The starting design was an antibody Fv, a paired VH and VL, for which no reliable placement on the target could be found. That target was an acyl carrier protein from Hyphomicrobiales, or possibly one domain of it. All structures and effects on binding described here came from prediction, and none from laboratory measurement.

Target sequence: MPSAGDPQAAIEDFLRSRFPVFAGQVLTDETPLLTSGAIDSLGILELMTFLDERFGIELTDEHFDPANFDSLGHLARFVERARK

Starting design: VH: DVQLQESGPSLVKPSQTLSLTCSVTGDSISSSIWSWIRKFPGNRLEYMGYVFRSGSSHYNPSLKSRISITRDTSKNQYYLDLNSVTTEDTATYYCANAYFDYWGQGTLVTVSA VL: DIVLTQSPATLSVTPGNSVSLSCRASQSINKFLHWYQQKSHESPRLLIKYASTLESGIPSRFSGSGSGTDFTLSINSVETEDFGMYFCQQTLGLPLTFGGGTKLEIK

Predicted starting complex, target first:
Amino acid sequence: MPSAGDPQAAIEDFLRSRFPVFAGQVLTDETPLLTSGAIDSLGILELMTFLDERFGIELTDEHFDPANFDSLGHLARFVERARK
Amino acid sequence: DVQLQESGPSLVKPSQTLSLTCSVTGDSISSSIWSWIRKFPGNRLEYMGYVFRSGSSHYNPSLKSRISITRDTSKNQYYLDLNSVTTEDTATYYCANAYFDYWGQGTLVTVSA
Amino acid sequence: DIVLTQSPATLSVTPGNSVSLSCRASQSINKFLHWYQQKSHESPRLLIKYASTLESGIPSRFSGSGSGTDFTLSINSVETEDFGMYFCQQTLGLPLTFGGGTKLEIK
Repeated sequence: MPSAGDPQAAIEDFLRSRFPVFAGQVLTDETPLLTSGAIDSLGILELMTFLDERFGIELTDEHFDPANFDSLGHLARFVERARK
Repeated sequence: DVQLQESGPSLVKPSQTLSLTCSVTGDSISSSIWSWIRKFPGNRLEYMGYVFRSGSSHYNPSLKSRISITRDTSKNQYYLDLNSVTTEDTATYYCANAYFDYWGQGTLVTVSA
Repeated sequence: DIVLTQSPATLSVTPGNSVSLSCRASQSINKFLHWYQQKSHESPRLLIKYASTLESGIPSRFSGSGSGTDFTLSINSVETEDFGMYFCQQTLGLPLTFGGGTKLEIK
């Protein structure tokens, strides 16, 4: 059904609108997020809130795992897992 | 032009629940993440928790499930409830947005028999 | 919890002189360190975000530097309105934590 591209496109749009460092950037699966210092825990929490609103993902402590947020690709995979 | 204002009692007895209200103007509370912070005598600041856009919350583990942060989007208010208070909970309580660029004025709450 | 240690606890300075305030983190926090000023009877005011980015409306005499574990807030030519408390805060990990503060006072 929905492909990984649908979550990734929405994530990309949010990142560009919320974090100016991503405006005009080409974003790929390898684009670093948490590990590059582009966003912090607050940015990740705000992103998780957006994903909950967009895709129905309930925020929990187990969803806040730095490995899920080290890159755009890892985040997209996390979203696909969380939607199930 | 976002403004936050704390309200509630200034004196609470030990073992009671401390309940505070943050009233927000200039933004909808459902569109942002909001927090409670407290400052103890001696100038130690402590993050207490957030309420997220979804209405769920994150809490500082140090508060050991005594804390509840909730909201009422129709009143554009969010709330702090801290159960079973002791004199160690005497502090100035602030509401603030997630990135701490908007703070309320703070309200001193004294816990005393 | 990530502990932030600020030093010195108190710093006495004559207006016109420059000062540096230190914040050390118990583990690397990359650049996720923020500085606040709190004057008597006021709420904290954000000065520097992400170690070195000056918040809009803050005088350019304030600057921040550092990454990893060692961070510095510098005030070039201290003015009388600068006296008060200064706190660092990290946002890399939950719970969010603050340093113990440095009191900047008139010498």

Numbering runs sequentially along each chain rather than by an antibody scheme. Binder residues are marked VH or VL, and other numbered residues belong to the target. Each round was compared with the baseline, the best design up to that point.

## Round 1: VH position 58

With VH p.His58Leu in place, predicted binding was stronger than for the starting design. The binder now took a defined position, with the new CDR-H2 leucine against the target's Phe64. A nonpolar side chain probably suited that aromatic ring better than the more polar histidine. The mutation was carried forward.

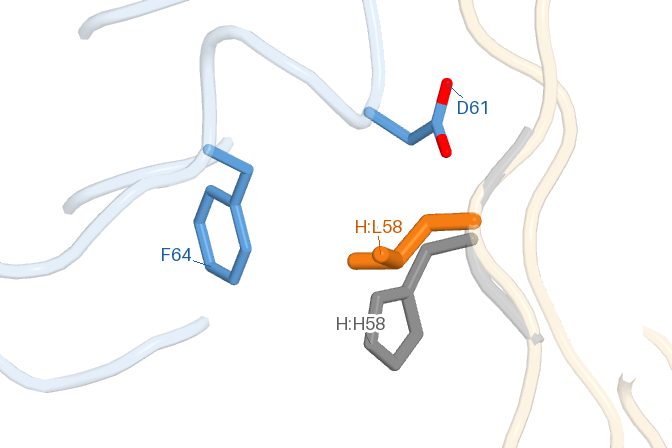
VH p.His58Leu near target Asp61 and Phe64, with the old binder laid onto the new pose, the old side chain gray, the new one orange and target residues blue. Here and below, any dashes link polar atoms that lie close in one sampled model; a bond that most other predictions lack is treated as absent in the text.

## Round 2: VL position 50

In the model, VL p.Tyr50Ile appeared to leave the binder worse at binding. The CDR-L2 tyrosine had only grazed Asp40 and Leu42, and isoleucine kept no consistent contact. VH Tyr99 gained a hydrogen bond to Glu46, while VH Arg53 lost its salt bridge to Asp52 and VH Ser54 let go of Glu58 and Leu59. The tyrosine stayed.

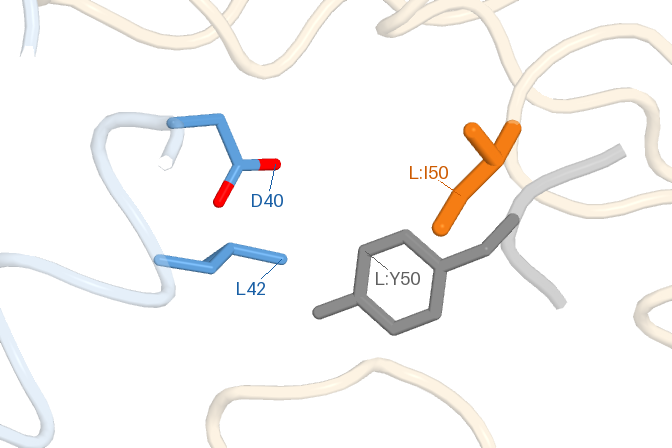
VL p.Tyr50Ile beside target Asp40 and Leu42.

## Round 3: VL position 91

The VL p.Thr91Asn mutation seemed to hurt predicted binding and was dropped. In CDR-L3, threonine had hydrogen-bonded to Asp40, paired its backbone with that of Ser41 and rested against Leu42. With asparagine, the binder could no longer be placed reliably. Threonine offers both a hydroxyl and a methyl group, a combination that plausibly suited this mixed surface.

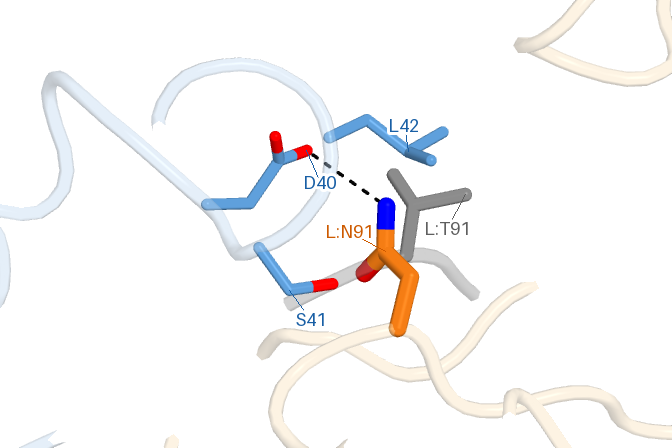
VL p.Thr91Asn with target Asp40, Ser41 and Leu42.

## Round 4: VH position 54

For VH p.Ser54Pro, the prediction was essentially no change from the baseline. The CDR-H2 serine had touched Glu58 and hydrogen-bonded to the Leu59 backbone, whereas proline made no lasting contact. The salt bridge from VH Arg53 to Glu53 also went, as did the contact of VH Ser56 with Thr60. These interactions apparently contributed little, and the baseline stood.

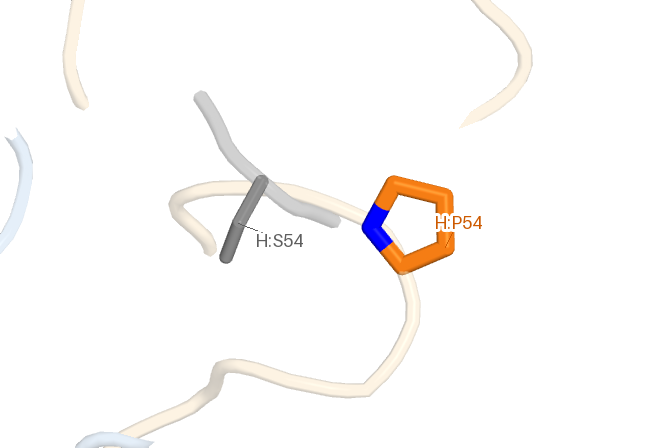
VH p.Ser54Pro, with the old binder laid onto the new pose and no target residue close enough to draw.

## Round 5: VH position 98

With VH p.Ala98Leu, computed binding came out stronger, and the mutation was kept. The CDR-H3 alanine had scarcely reached Leu42 and Leu45. Leucine lay against Leu45 and Glu46, probably filling space along the target helix.

VL Leu96 also met Leu42, VH Tyr99 hydrogen-bonded to Glu46, and framework residue VH Lys64 formed a salt bridge with Asp61. The CDR-H2 contacts lost in round 2 were lost here too, which suggested they were dispensable.

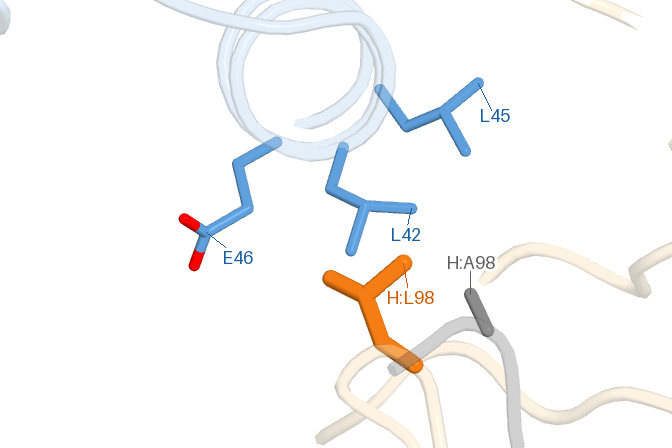
VH p.Ala98Leu with target Leu42, Leu45 and Glu46.

## Round 6: VH position 56

Adding VH p.Ser56Leu was expected to tighten binding, and it joined the baseline. The CDR-H2 serine had touched Leu59 and hydrogen-bonded to its backbone. Leucine gave up that bond but spread across Leu59, Thr60 and Phe64, while VH Tyr50 gained contact with Leu42. Covering more nonpolar surface seemed to outweigh the lost bond.

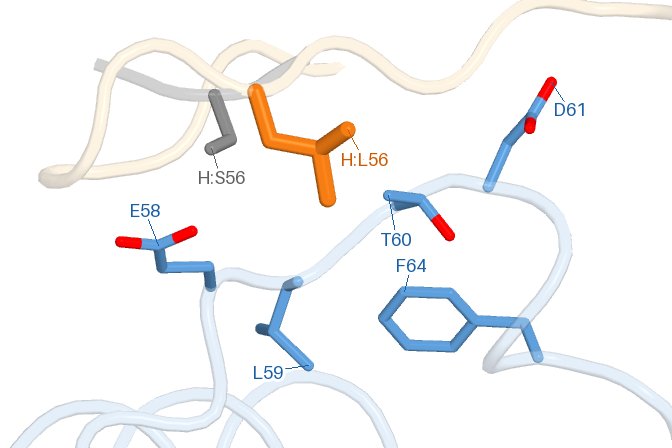
VH p.Ser56Leu among target Glu58, Leu59, Thr60, Asp61 and Phe64.

## Round 7: VL position 91

With VL p.Thr91Tyr in place, predicted binding was far weaker than for the baseline. Threonine had been engaging Asp40, Ser41 and Leu42, and without it the pose again became uncertain. Both asparagine and tyrosine can form hydrogen bonds, so threonine's compact, branched shape probably mattered as well. It was retained.

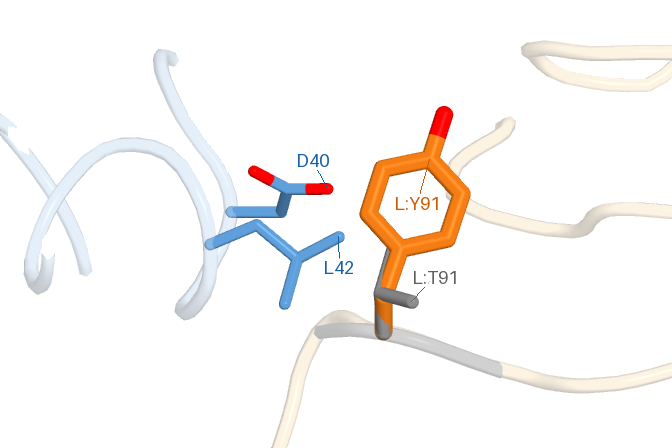
VL p.Thr91Tyr near target Asp40 and Leu42, with the variant laid onto the earlier design's pose.

## Round 8: VL position 92

In the model, VL p.Leu92Asn left the binder no better or worse at binding. Both residues hydrogen-bonded to Ser41 through the CDR-L3 backbone, which needs no particular side chain. VL Asn30 gained contact with Gly37, and VL Tyr50 settled against Asp40 and hydrogen-bonded to it, without evident benefit. Leucine stayed.

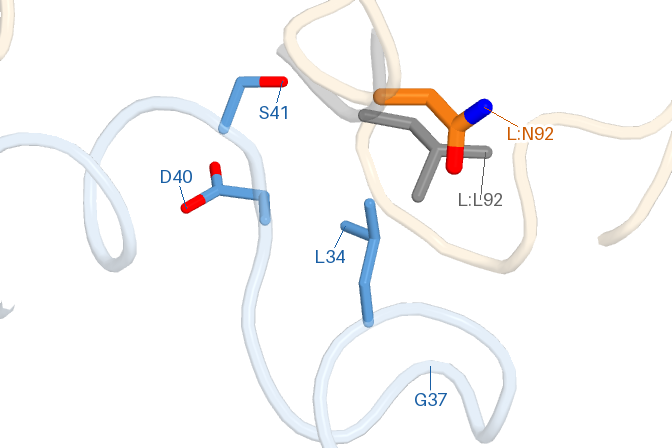
VL p.Leu92Asn near target Leu34, Gly37, Asp40 and Ser41.

## Round 9: VL positions 30 and 50

Together, VL p.Asn30Arg and VL p.Tyr50Ala seemed to hurt predicted binding, and neither was kept. In CDR-L1, asparagine had hydrogen-bonded to the Gly37 backbone. Arginine bonded to the Ser36 backbone instead and lay along both residues. Alanine lost the tyrosine's faint contact with Asp40. The result echoed round 2, but the two mutations' effects could not be separated.

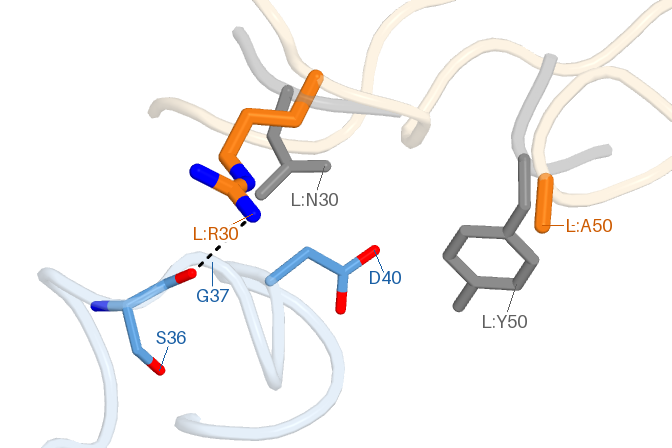
VL p.Asn30Arg and VL p.Tyr50Ala near target Ser36, Gly37 and Asp40.

## Round 10: VL position 50

For VL p.Tyr50Phe, the prediction was a large regression, and it was discarded. Both rings merely brushed Asp40, so the contacts did not explain the drop. Every replacement here had removed the hydroxyl, however, and round 8 had shown tyrosine hydrogen-bonding to Asp40. That group may have been valuable beside the acidic side chain.

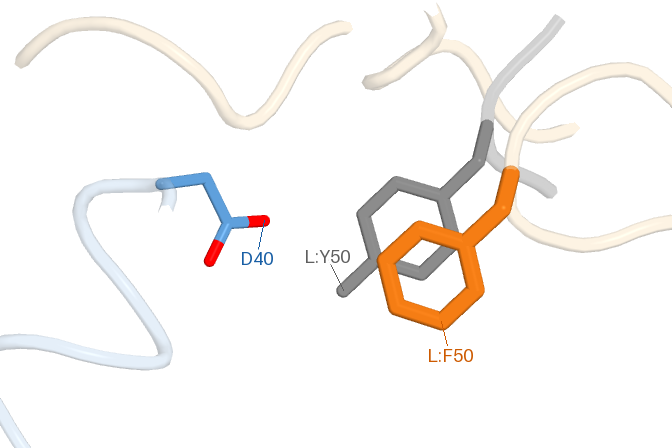
VL p.Tyr50Phe beside target Asp40.

## Round 11: VL position 92

With VL p.Leu92Tyr, computed binding came out weaker, so leucine remained. Tyrosine preserved the backbone bond to Ser41 and reached Leu34, while VL Tyr50 engaged Asp40. However, VH Tyr50 lost Leu42, and VH Leu56 lost Thr60 and Phe64. The bulky ring may have shifted the binder at the expense of these hydrophobic contacts.

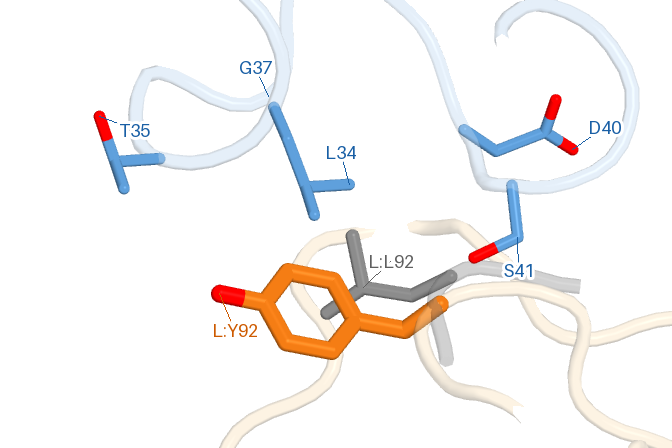
VL p.Leu92Tyr near target Leu34, Thr35, Gly37, Asp40 and Ser41.

## Round 12: VH position 98 and VL position 92

Adding VH p.Leu98Phe and VL p.Leu92Gly was expected to make binding much weaker, and both were dropped. Phenylalanine touched Leu42, Leu45 and Glu46, where leucine had lain against Leu45, but VH Ile33 lost Leu45. Glycine only skimmed Leu34 and Ser41 and lost the backbone bond, although VL Thr91 and VL Gly93 gained bonds to Ser41, and VL Tyr50 to Asp40. Crowding by the ring or a looser CDR-L3 could have been responsible.

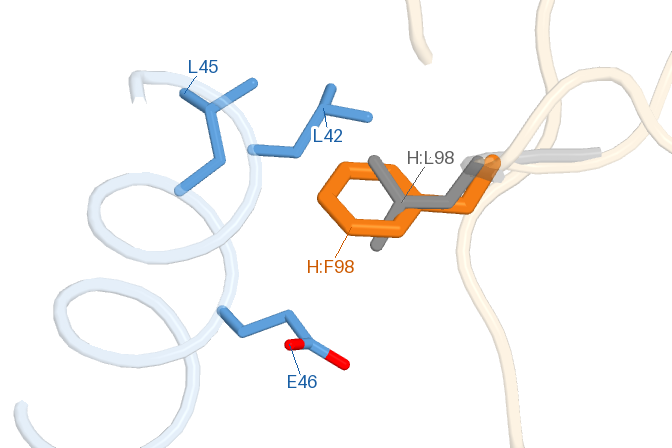
VH p.Leu98Phe with target Leu42, Leu45 and Glu46.

## Round 13: VH position 54

With VH p.Ser54Ile in place, predicted binding was weaker, and serine stayed. By now serine only grazed Asp52, whereas isoleucine pressed against Asp52 and Leu59. Proline had been tolerated without making contact, so the cost may have come from pushing a bulky nonpolar group against a carboxylate that prefers water.

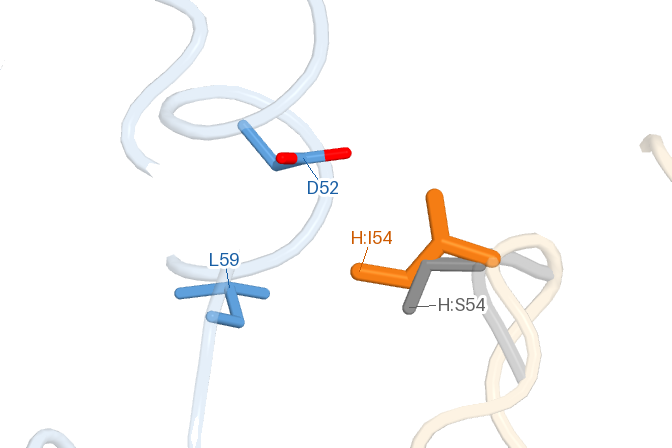
VH p.Ser54Ile with target Asp52 and Leu59.

## Round 14: VH position 99

In the model, VH p.Tyr99Gly appeared to leave the binder far worse at binding, and it was discarded. The CDR-H3 tyrosine had covered Leu42 and Glu46 and hydrogen-bonded to Arg18 and Glu46. Glycine hardly reached Leu42. Contacts also vanished between VH Tyr50 and Leu42, VH Leu58 and Asp61, and VL Thr91 and Asp40. The tyrosine probably anchored the wider interface.

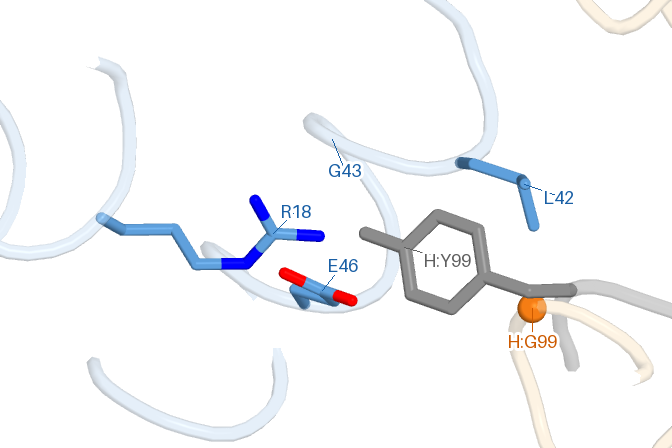
VH p.Tyr99Gly with target Arg18, Leu42, Gly43 and Glu46.

## Round 15: VH position 52 and VL position 93

The pair VH p.Phe52Leu and VL p.Gly93Ile seemed to help predicted binding, and both were carried forward. In CDR-H2, leucine kept phenylalanine's contact with Phe64 but not with Leu45. In CDR-L3, isoleucine touched Ser41 as faintly as glycine had. A backbone hydrogen bond to Ser41 passed from VL Leu92 to VL Thr91, which lost some packing against Asp40. These contacts did not explain the gain, and neither mutation was tried alone.

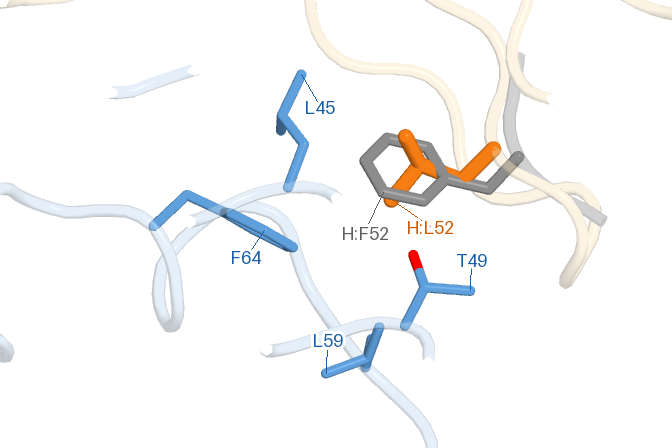
VH p.Phe52Leu near target Leu45, Thr49, Leu59 and Phe64.

## Round 16: VL position 30

For VL p.Asn30Asp, the prediction was about level with the baseline, which was left unchanged. Asparagine had rested against Gly37, and the similarly sized aspartate only brushed it. This contact seemed to matter little, even with a negative charge introduced.

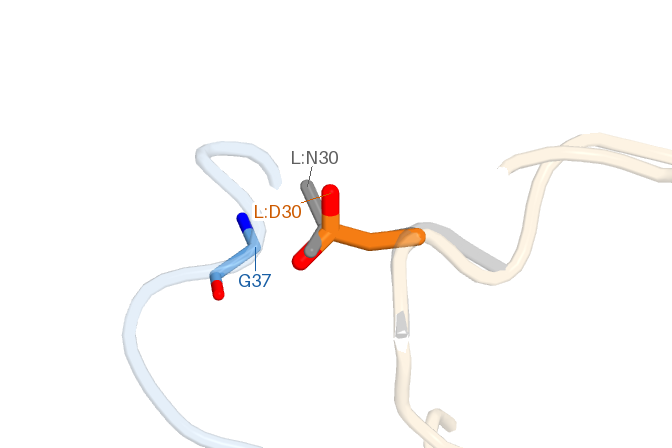
VL p.Asn30Asp beside target Gly37.

## Round 17: VL positions 32 and 96

With VL p.Phe32Tyr and VL p.Leu96Met, computed binding came out far weaker, and neither was kept. In CDR-L1, tyrosine preserved phenylalanine's contacts with Gly37, Ile39 and Asp40, and added hydrogen bonds to the backbone of Gly37, Ala38 and Ile39. In CDR-L3, methionine met Leu42 as leucine had. The contacts gave no reason for the decline, and neither mutation could be singled out.

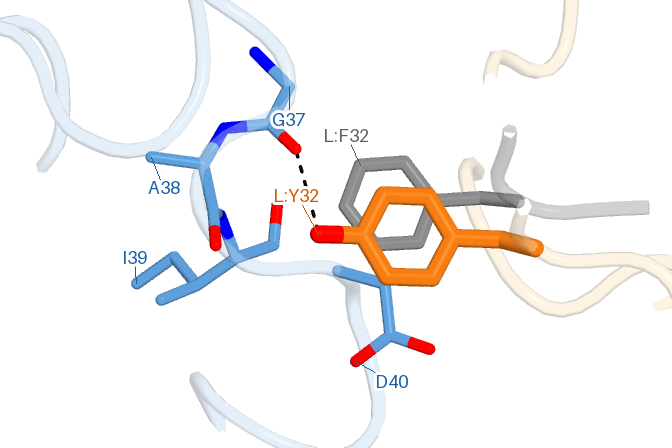
VL p.Phe32Tyr with target Gly37, Ala38, Ile39 and Asp40.

## Round 18: VH position 98

Adding VH p.Leu98Asp was expected to weaken binding greatly, and it was dropped. Leucine had been lying against Leu42 and Glu46, but aspartate scarcely touched Leu42. VL Leu96 also lost Leu42, and the backbone bond to Ser41 moved back from VL Thr91 to VL Leu92. A carboxylate was probably ill suited to a nonpolar site bordered by the like charge of Glu46.

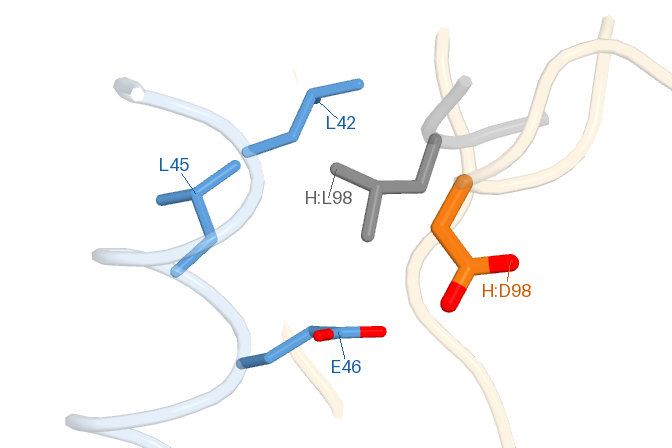
VH p.Leu98Asp with target Leu42, Leu45 and Glu46.

## The resulting design

The best design came from round 15 and carried VH p.Phe52Leu, VH p.Ser56Leu, VH p.His58Leu, VH p.Ala98Leu and VL p.Gly93Ile. Its predicted binding was far better than that of the start, and its modelled interface was moderately confident.

Final design: VH: DVQLQESGPSLVKPSQTLSLTCSVTGDSISSSIWSWIRKFPGNRLEYMGYVLRSGLSLYNPSLKSRISITRDTSKNQYYLDLNSVTTEDTATYYCANLYFDYWGQGTLVTVSA VL: DIVLTQSPATLSVTPGNSVSLSCRASQSINKFLHWYQQKSHESPRLLIKYASTLESGIPSRFSGSGSGTDFTLSINSVETEDFGMYFCQQTLILPLTFGGGTKLEIK

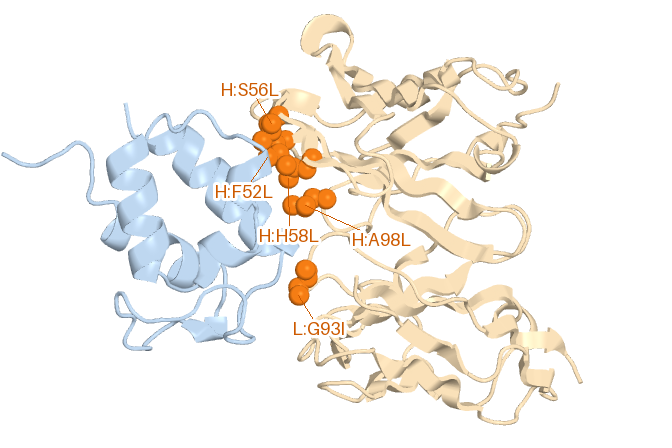
The whole final complex, with the target pale blue, the binder pale orange and side chains that differ from the start as orange spheres.

## What the target wanted

The predictions favored hydrophobic cover over two patches. Around Leu59 and Phe64, leucines at VH 56 and VH 58 each helped, and VH Leu52 joined them. Around Leu42 and Leu45, leucine at VH 98 did better than alanine or aspartate, supported by VH Ile33, VH Tyr50 and VL Leu96. Beside it, VH Tyr99 supplied a ring for Leu42 and a hydrogen bond for Glu46.

At Asp40 and Ser41, the predictions favored compact threonine at VL 91 and tyrosine at VL 50, despite the latter's faint contact. VL Phe32 covered the neighboring target loop. Salt bridges from VH Arg53 to Glu53 and VH Lys64 to Asp61 completed the interface, although neither residue was varied.

VL 30 tolerated aspartate, VL 92 asparagine and VH 54 proline. The predictions argued against aspartate at VH 98, glycine at VH 99, isoleucine at VH 54, tyrosine at VL 92, and every replacement tried at VL 50 or VL 91. Extra contacts alone did not reliably improve predicted binding, and the clearest gains came from placing leucine against nonpolar target surface.